Engineer: The surface this nanobody covers is a helical stretch and the neighbouring strands of an antibiotic biosynthesis monooxygenase from Burkholderiales.

The target sequence is: MPNASASDPAAPVFRVDKFVVPAEALPEVIAQIKRVHTILEKVPGCLRRRVLSQTGGAGEFNVINYIEWASADAIAAAVQLVQQQFEHEGFDPAAFMKQLGVRADMGFYSEV

The starting nanobody is: EVQLVESGGGLVQAGGSLRLSCVASGIILRLHVTAWYRQPPGNERDWVATIFLGAISYADSVKGRFTVSRDNAKNTLYLQMNSLEPEDTATYYCWDYNTGIWGQGTLVTVSS

A model of the two together, with the target as the first chain:
């Protein structure tokens, strides 16, 4: 079955963002990810949050943002809270990454 | 290059309907968390609705009157607005959460 079961809006969804972060930008990037995690701690359906630093392997990504969501509904309901906080802080994620030389591979995944 | 282009705005009488479109290029809308926002004249930008996969969340002020849909073949997001009220007057924007990109907006004016 190549399609429909992976899009079940009631199934858990895993957000995995992978970053290539220059060494000098690491503290600032990690701090910003943790700030978003603080917002998400209060959000229904946000089950688990992790910031991961590479400790080995030949992969190019040295920082991972990991967020486990109970459902796609939980994500759809939460997005405005994150955007509201970014606007309050005057924070532009695209400009932030560009200024710091960060490359990102952002995605949503389902367990198989 | 990621672009979001809104259209379908215009002048409409209270109680009327409009359908807005947001055509995306440079991203696959089905894989992204996307949203409609609006900015009333002289006011801050307000969240309207978010869609991710089959999940949709609406602001309380538009529930039951506005419907979001997506045409994957056309890579287009829609906002069907029914029972329009003068307070719905605003510039309407689509927004892609994954990239942080905003469209240029389309003006909706609801006259009493």
């Amino acid at each position: 079955m190549p399609n429909a079961s992976a899009s079940d809006p009631a199934a858990p969804v895993f957000r995995v963002d992978k970053f290539v972060v220059p060494a000098e930008a690491l503290p600032e990037v990690i701090a910003q990810i943790k700030r978003v995690h603080t917002i998400l701690e209060k959000v229904p359906g946000c089950l688990r949050r992790r910031v991961l630093s590479q400790t080995g392997g030949a992969g190019e990504f040295n920082v991972i943002n990991y967020i486990e969501w109970a459902s796609a509904d939980a994500i759809a309901a939460a997005v405005q809270l994150v955007q509201q906080q970014f606007e309050h802080e005057g924070f532009d994620p695209a400009a932030f990454m560009k200024q710091l030389g960060v490359r990102a591979d952002m995605g949503f995944y389902s367990e198989v | 290059e990621v672009q979001l282009v809104e259209s379908g705005g215009g002048l409409v009488q209270a109680g009327g309907s409009l359908r807005l479109s947001c055509v995306a290029s440079g991203i696959i809308l089905r894989l992204h968390v996307t949203a409609w926002y609006r900015q009333p004249p002289g006011n801050e930008r307000d969240w309207v609705a978010t869609i991710f996969l089959g999940a949709i969340s609406y602001a309380d002020s538009v529930k039951g009157r506005f419907t979001v849909s997506r045409d994957n073949a056309k890579n287009t997001l829609y906002l069907q607005m029914n029972s329009l009220e003068p307070e719905d007057t605003a510039t309407y924007y689509c927004w892609d959460y994954n990239t942080g990109i905003w469209g240029q907006g389309t003006l909706v004016t609801v006259s009493s």

How do they meet?

Analyst: Every structure and outcome here is computed from predicted interfaces, and none is measured. Numbering runs sequentially along each chain, without an antibody scheme.

In the binder's CDR2, F52 sits against a nonpolar patch of target residues V13, A72, I75 and F108, while T50, A55 and S57 follow the helix. V33 in CDR1 meets target V79 and F108, and framework W47 lies against target Q80. In CDR3, W95 covers target V79 and Q83, and Y97 reaches target R15 and V79.

Engineer: With that design as the baseline, what does V33Y do?

Analyst: The modelled interaction gets much weaker. Valine fits against target V79 and F108, whereas the tyrosine candidate cannot be placed reliably on the target. The large ring probably needs more room than this site offers.

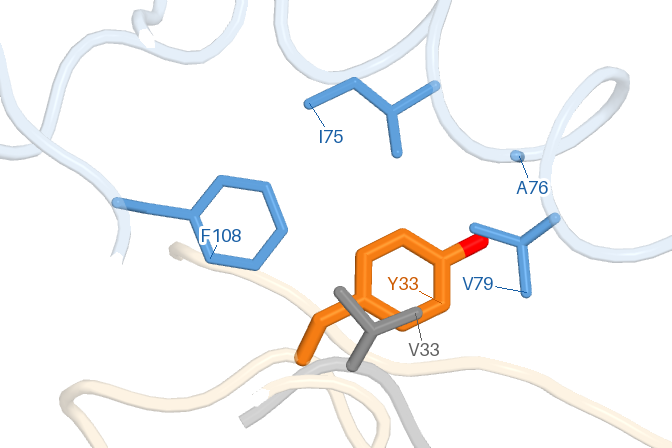
V33Y near target I75, A76, V79 and F108, with the old side chain gray, the new one orange and target residues blue. Only one of the repeated predictions is pictured each time, with dashes for its possible hydrogen bonds; a bond that most other predictions lack is treated as absent in the text.

Engineer: What about N98R, in CDR3?

Analyst: It weakens the modelled interaction. Asparagine only grazes target M106 and F108, while arginine lies against M106 and hydrogen-bonds to its backbone. Those added contacts don't explain the loss, though a positive charge near target R15 may be unfavorable.

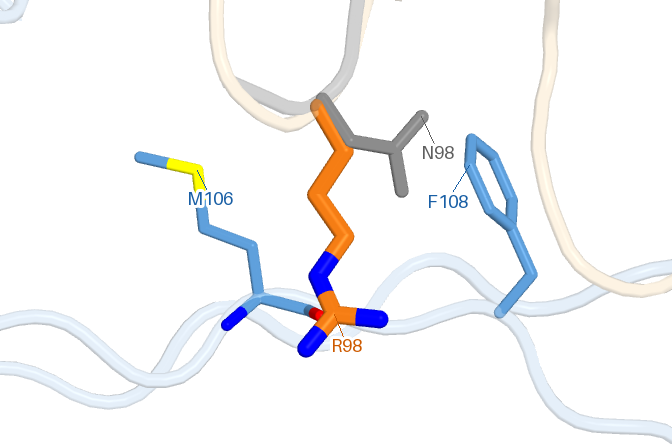
N98R with target M106 and F108.

Engineer: How does F52Y/G54Y/S57R fare in CDR2?

Analyst: The modelled interaction is weaker. In the baseline, F52 occupies its nonpolar patch, G54 brushes target P9, and S57 rests on target A76 and A77. With all three enlarged, no dependable arrangement emerges, and this candidate alone cannot separate their effects.

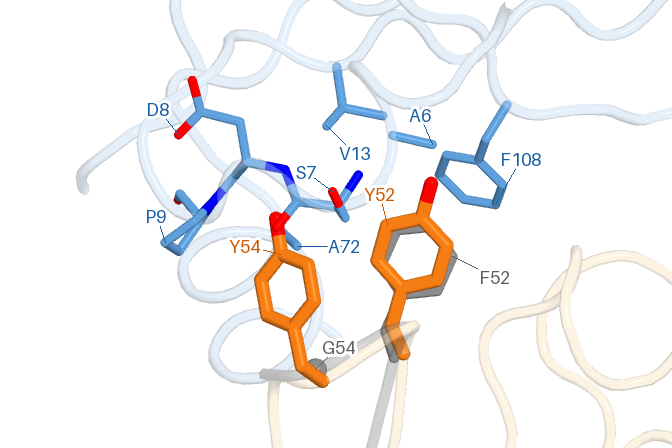
F52Y and G54Y with target residues including P9, V13, A72 and F108.

Engineer: And L31G/F52W/A55G, spanning CDR1 and CDR2?

Analyst: That makes the modelled interaction much weaker. L31 has no consistent target partner, but F52 holds the patch and A55 meets target A72 and D73. The candidate's placement is uncertain. A bulkier ring could crowd the patch, or the glycines could loosen the loops.

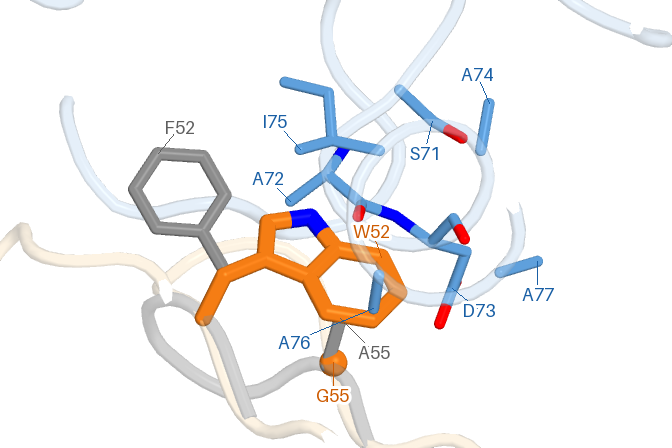
F52W and A55G laid onto the baseline's pose, with target S71 through A77.

Engineer: What happens with A55L/I56Y in CDR2?

Analyst: A much weaker modelled interaction results. The small A55 sits against target A72 and D73, and I56 only skims D73. Their larger replacements leave no trustworthy position for the binder. Crowding against the helix is plausible, but either substitution could be responsible.

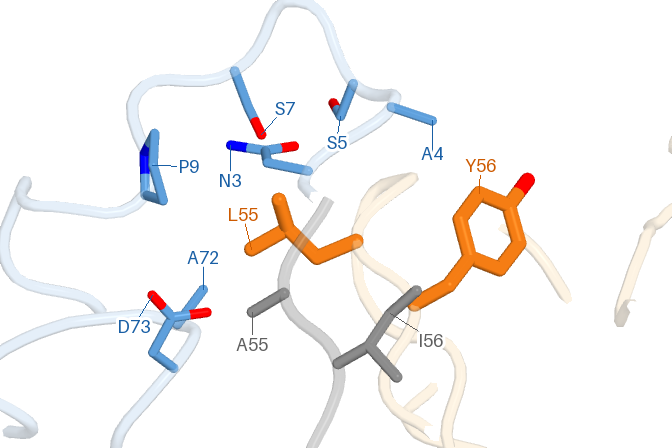
A55L/I56Y with target residues including S7, P9, A72 and D73.

Engineer: What does F52Y do alone?

Analyst: It too weakens the modelled interaction. Phenylalanine contacts target V13, A72, I75 and F108, while the tyrosine complex is too uncertain to read. The only addition is a hydroxyl, which may be costly to bury among nonpolar side chains. The starting design remains the baseline.

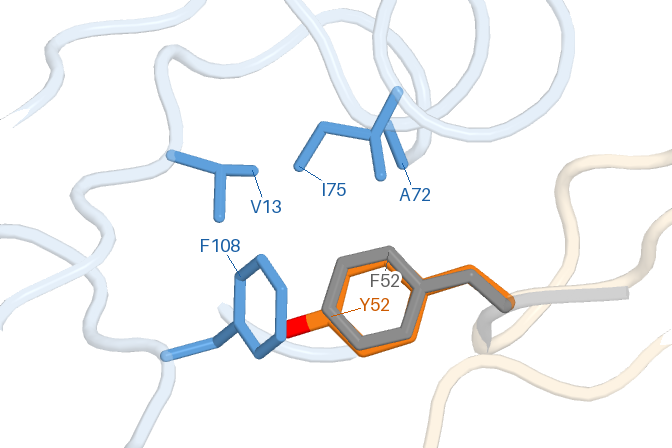
F52Y with target V13, A72, I75 and F108.

Engineer: How about Y97W in CDR3?

Analyst: The modelled interaction gets stronger. Tyrosine lies against target R15 and V79 and hydrogen-bonds to R15. Tryptophan gives up that bond and settles against target I75, V79 and V82, so its broader ring appears to suit the helix's hydrophobic face. Elsewhere, binder V33 trades target V79 for I75, and binder S57 loses target A77. Y97W joins the baseline.

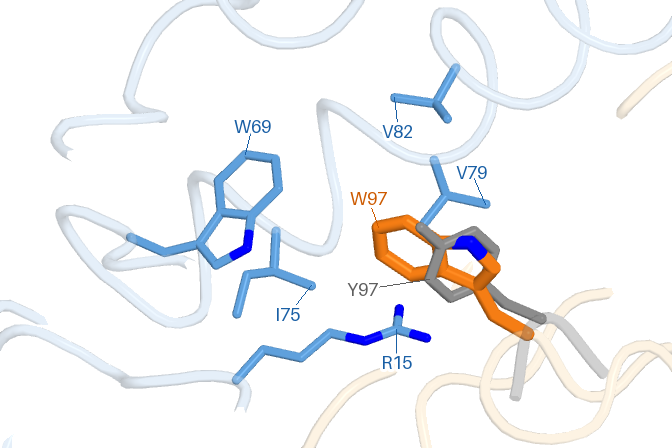
Y97W with target R15, W69, I75, V79 and V82.

Engineer: From there, what does S57F do in CDR2?

Analyst: The modelled interaction weakens. Serine contacts target A76, and phenylalanine reaches both A76 and A77. The wider contact doesn't account for the result, although a large ring may sit awkwardly so close to the helix.

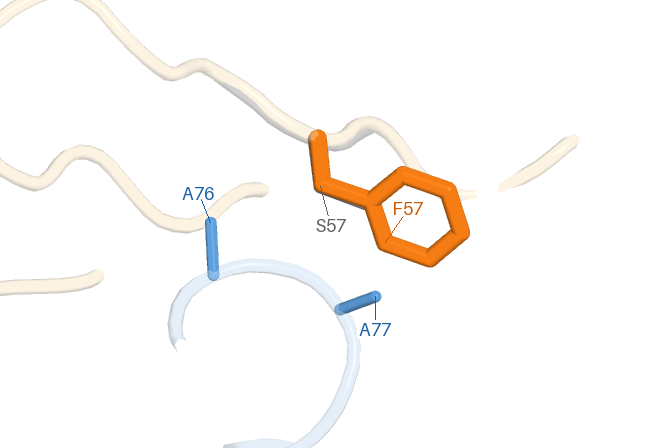
S57F with target A76 and A77.

Engineer: And I56T next door?

Analyst: The modelled interaction is essentially unchanged. Isoleucine has no lasting contact, and threonine merely brushes target D73 and A76. That suggests a peripheral position, and the baseline stays as it is.

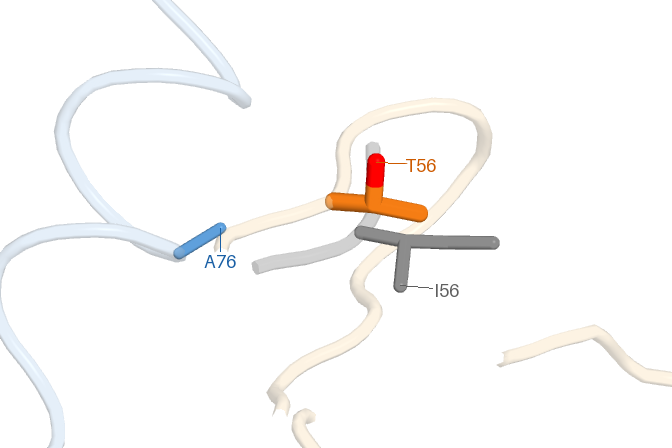
I56T with target A76.

Engineer: What comes of I56T/S57A/N98D?

Analyst: Together they strengthen the modelled interaction, and all three enter the baseline. T56 again brushes the helix, and A57 keeps serine's contact with target A76. The clearest change is in CDR3, where asparagine's faint contacts with target M106 and F108 give way to a salt bridge between D98 and target R15. Binder framework residue Y37 also gains a hydrogen bond to target Q83. The charge pair is a likely contributor, though this candidate doesn't isolate it.

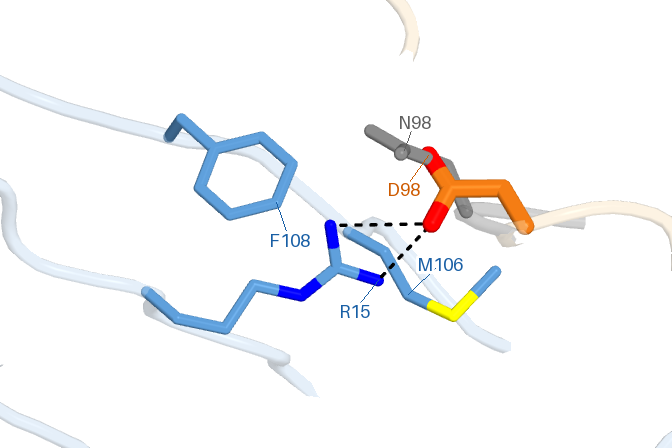
N98D with target R15, M106 and F108.

Engineer: How does A55S/W97Y/D98N compare with that?

Analyst: Its modelled interaction is much weaker. S55 keeps alanine's contacts with target A72 and D73 and adds hydrogen bonds to D73, including its backbone. However, Y97 meets only target V82, where tryptophan covers I75 and V79. N98 touches target F108 and replaces the salt bridge with a hydrogen bond from its own backbone to R15. The bond from binder Y37 to target Q83 also disappears. The CDR3 losses plausibly outweigh anything serine adds.

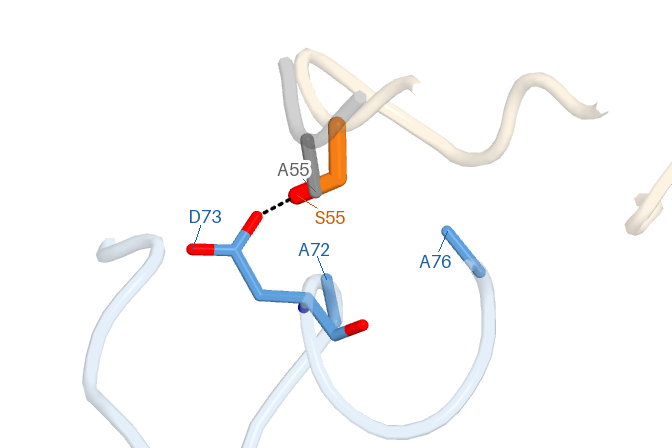
A55S with target A72, D73 and A76.

Engineer: What about V33I in CDR1?

Analyst: That gives a weaker modelled interaction. Valine touches target I75 and F108. Isoleucine keeps both and adds V79, while binder W97 picks up target V82, so the contacts offer no clear cause. Taken with V33Y, the result suggests little tolerance for anything larger than valine.

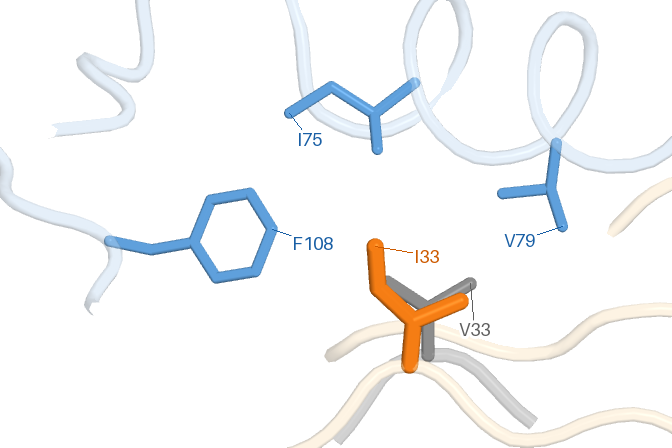
V33I with target I75, V79 and F108.

Engineer: And F52Y/L53V in CDR2?

Analyst: The modelled interaction becomes much weaker. Y52 meets the same patch as phenylalanine, and position 53 goes from grazing target A72 to resting on target S7. Binder Y37 loses its hydrogen bond to target Q83. The hydroxyl may again be a burden, but the share due to L53V is unclear.

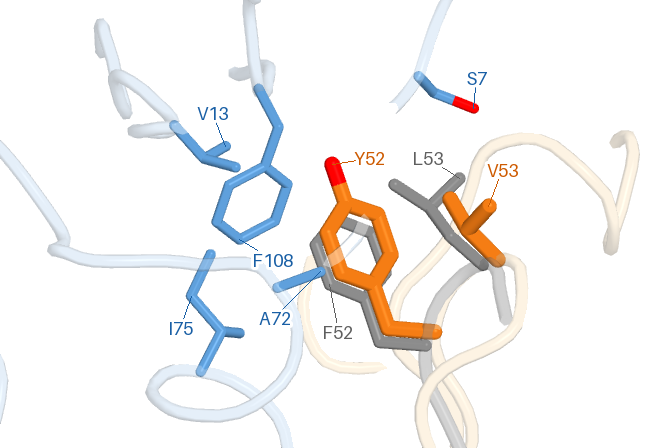
F52Y/L53V with target S7, V13, A72, I75 and F108.

Engineer: What does D98N do by itself?

Analyst: It makes the modelled interaction weaker. Asparagine is similar in size but neutral, and the salt bridge to target R15 is replaced by glancing contact with M106 and F108. The bond from binder Y37 to target Q83 goes too. This isolates a benefit of aspartate and, alongside N98R, points to a preference for negative charge here.

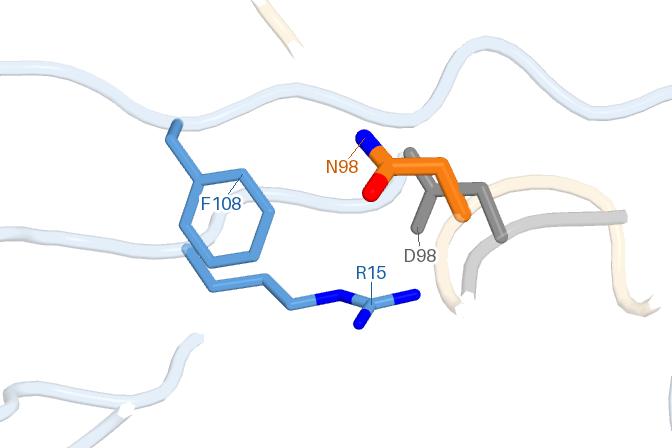
D98N with target R15 and F108.

Engineer: How does A35N/F52M/T56V fare, across CDR1 and CDR2?

Analyst: The modelled interaction weakens greatly, and the binder shifts. M52 keeps target I75 and F108 but exchanges V13 and A72 for V79. Position 35 moves its light contact from target V79 to Q83, and V56 loses threonine's faint touch on the helix. Binder L53 now reaches target F108, while binder A55 and A57 lose their helix contacts. The phenyl ring may help hold CDR2 in place, though any of the three substitutions could contribute.

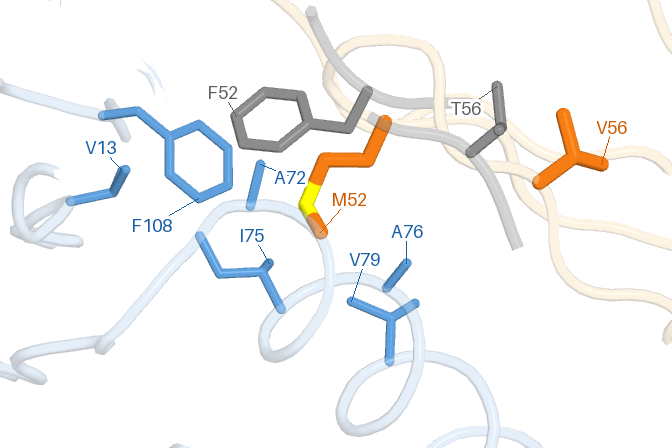
F52M and T56V with target V13, A72, I75, A76, V79 and F108.

Engineer: What about L31F/F52D/T56L in the same loops?

Analyst: Here too the modelled interaction is much weaker, with the binder in a different orientation. D52 leaves phenylalanine's patch, forming a salt bridge with target R15 and touching V79. The other contacts stay marginal: position 31 moves from target F108 to M106, and position 56 from D73 and A76 to A76 and Q80. A new charge pair apparently cannot make up for the disrupted nonpolar fit.

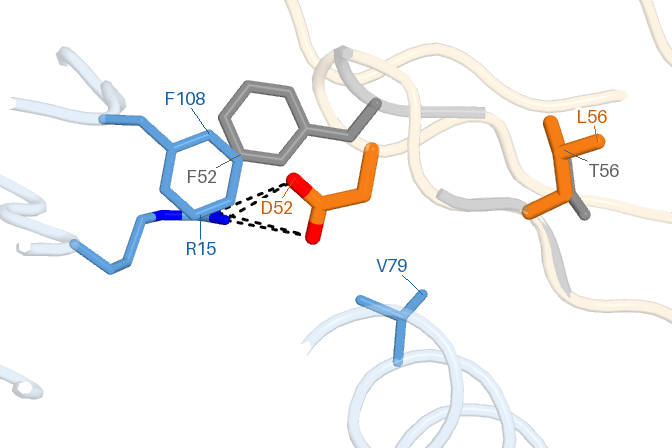
F52D and T56L with target R15, V79 and F108, the old binder laid onto the new pose.

Engineer: What does R30S/L31R do in CDR1?

Analyst: The modelled interaction grows stronger, and both substitutions join the baseline. Neither residue at position 30 has a consistent target contact, and R31 only skims target F108, as leucine does. The contacts don't explain the gain, and neither substitution can be credited alone.

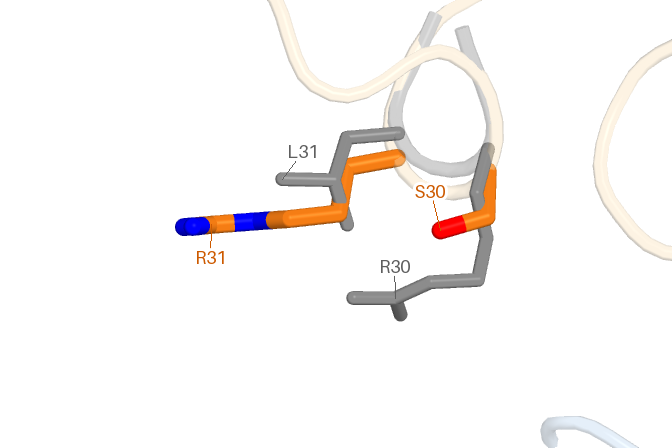
R30S/L31R, with no target residue close enough to be drawn.

Engineer: And F52Y on this baseline?

Analyst: It yields a weaker modelled interaction. Tyrosine retains target V13, A72, I75 and F108, and binder V33 gains contact with I75. Since the ring's partners are unchanged and its hydroxyl finds no hydrogen bond on the target, the cost of burying a polar group remains a reasonable inference.

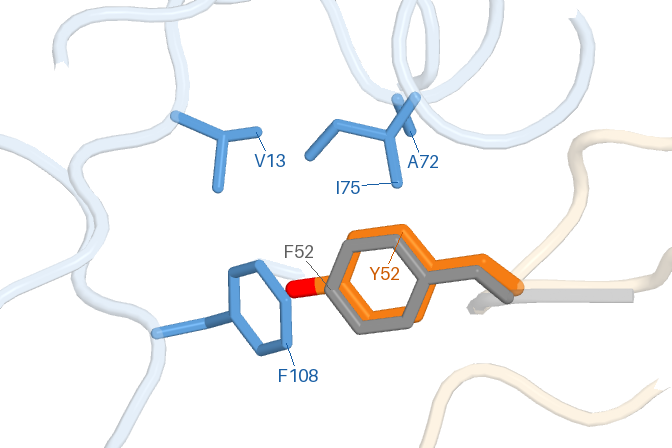
F52Y beside target V13, A72, I75 and F108.

Engineer: Which design comes out best overall?

Analyst: The one carrying R30S/L31R/I56T/S57A/Y97W/N98D. Its modelled interaction is much stronger than the starting design's, and its interface is predicted with confidence.

Its sequence is: EVQLVESGGGLVQAGGSLRLSCVASGIILSRHVTAWYRQPPGNERDWVATIFLGATAYADSVKGRFTVSRDNAKNTLYLQMNSLEPEDTATYYCWDWDTGIWGQGTLVTVSS

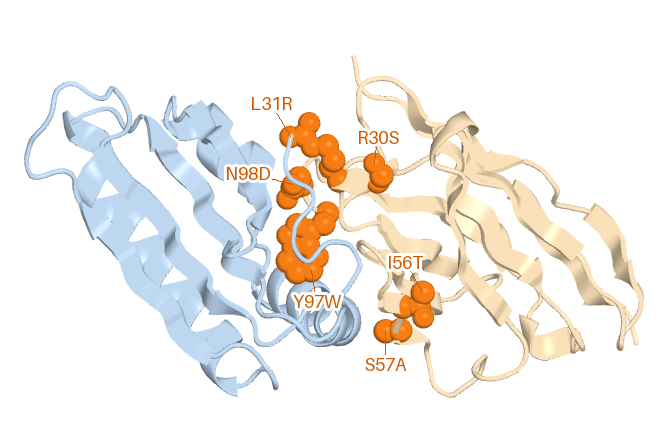
The whole final complex, with the target pale blue, the binder pale orange and side chains that differ from the start as orange spheres.

Engineer: So what does this target want from a binder?

Analyst: The predictions favor nonpolar coverage of the helix and adjacent strands, with a well-placed negative charge. That means phenylalanine at binder position 52 against target V13, A72, I75 and F108, tryptophan at 97 against target V79, and aspartate at 98 paired with target R15. Binder Y37, W47, T50 and W95 complete the contact along the helix, though no candidate varies them.

Around that core, the predictions favor compact side chains: valine at 33 and alanine at 55 and 57, with the evidence for the alanines coming from combined substitutions. Position 56 accepts isoleucine or threonine, and S30 with R31 is favored for reasons the contacts don't reveal. The things to avoid are a polar group at 52, extra bulk at 33 or 57, and giving up the negative charge at 98, even when the replacement touches more of the target.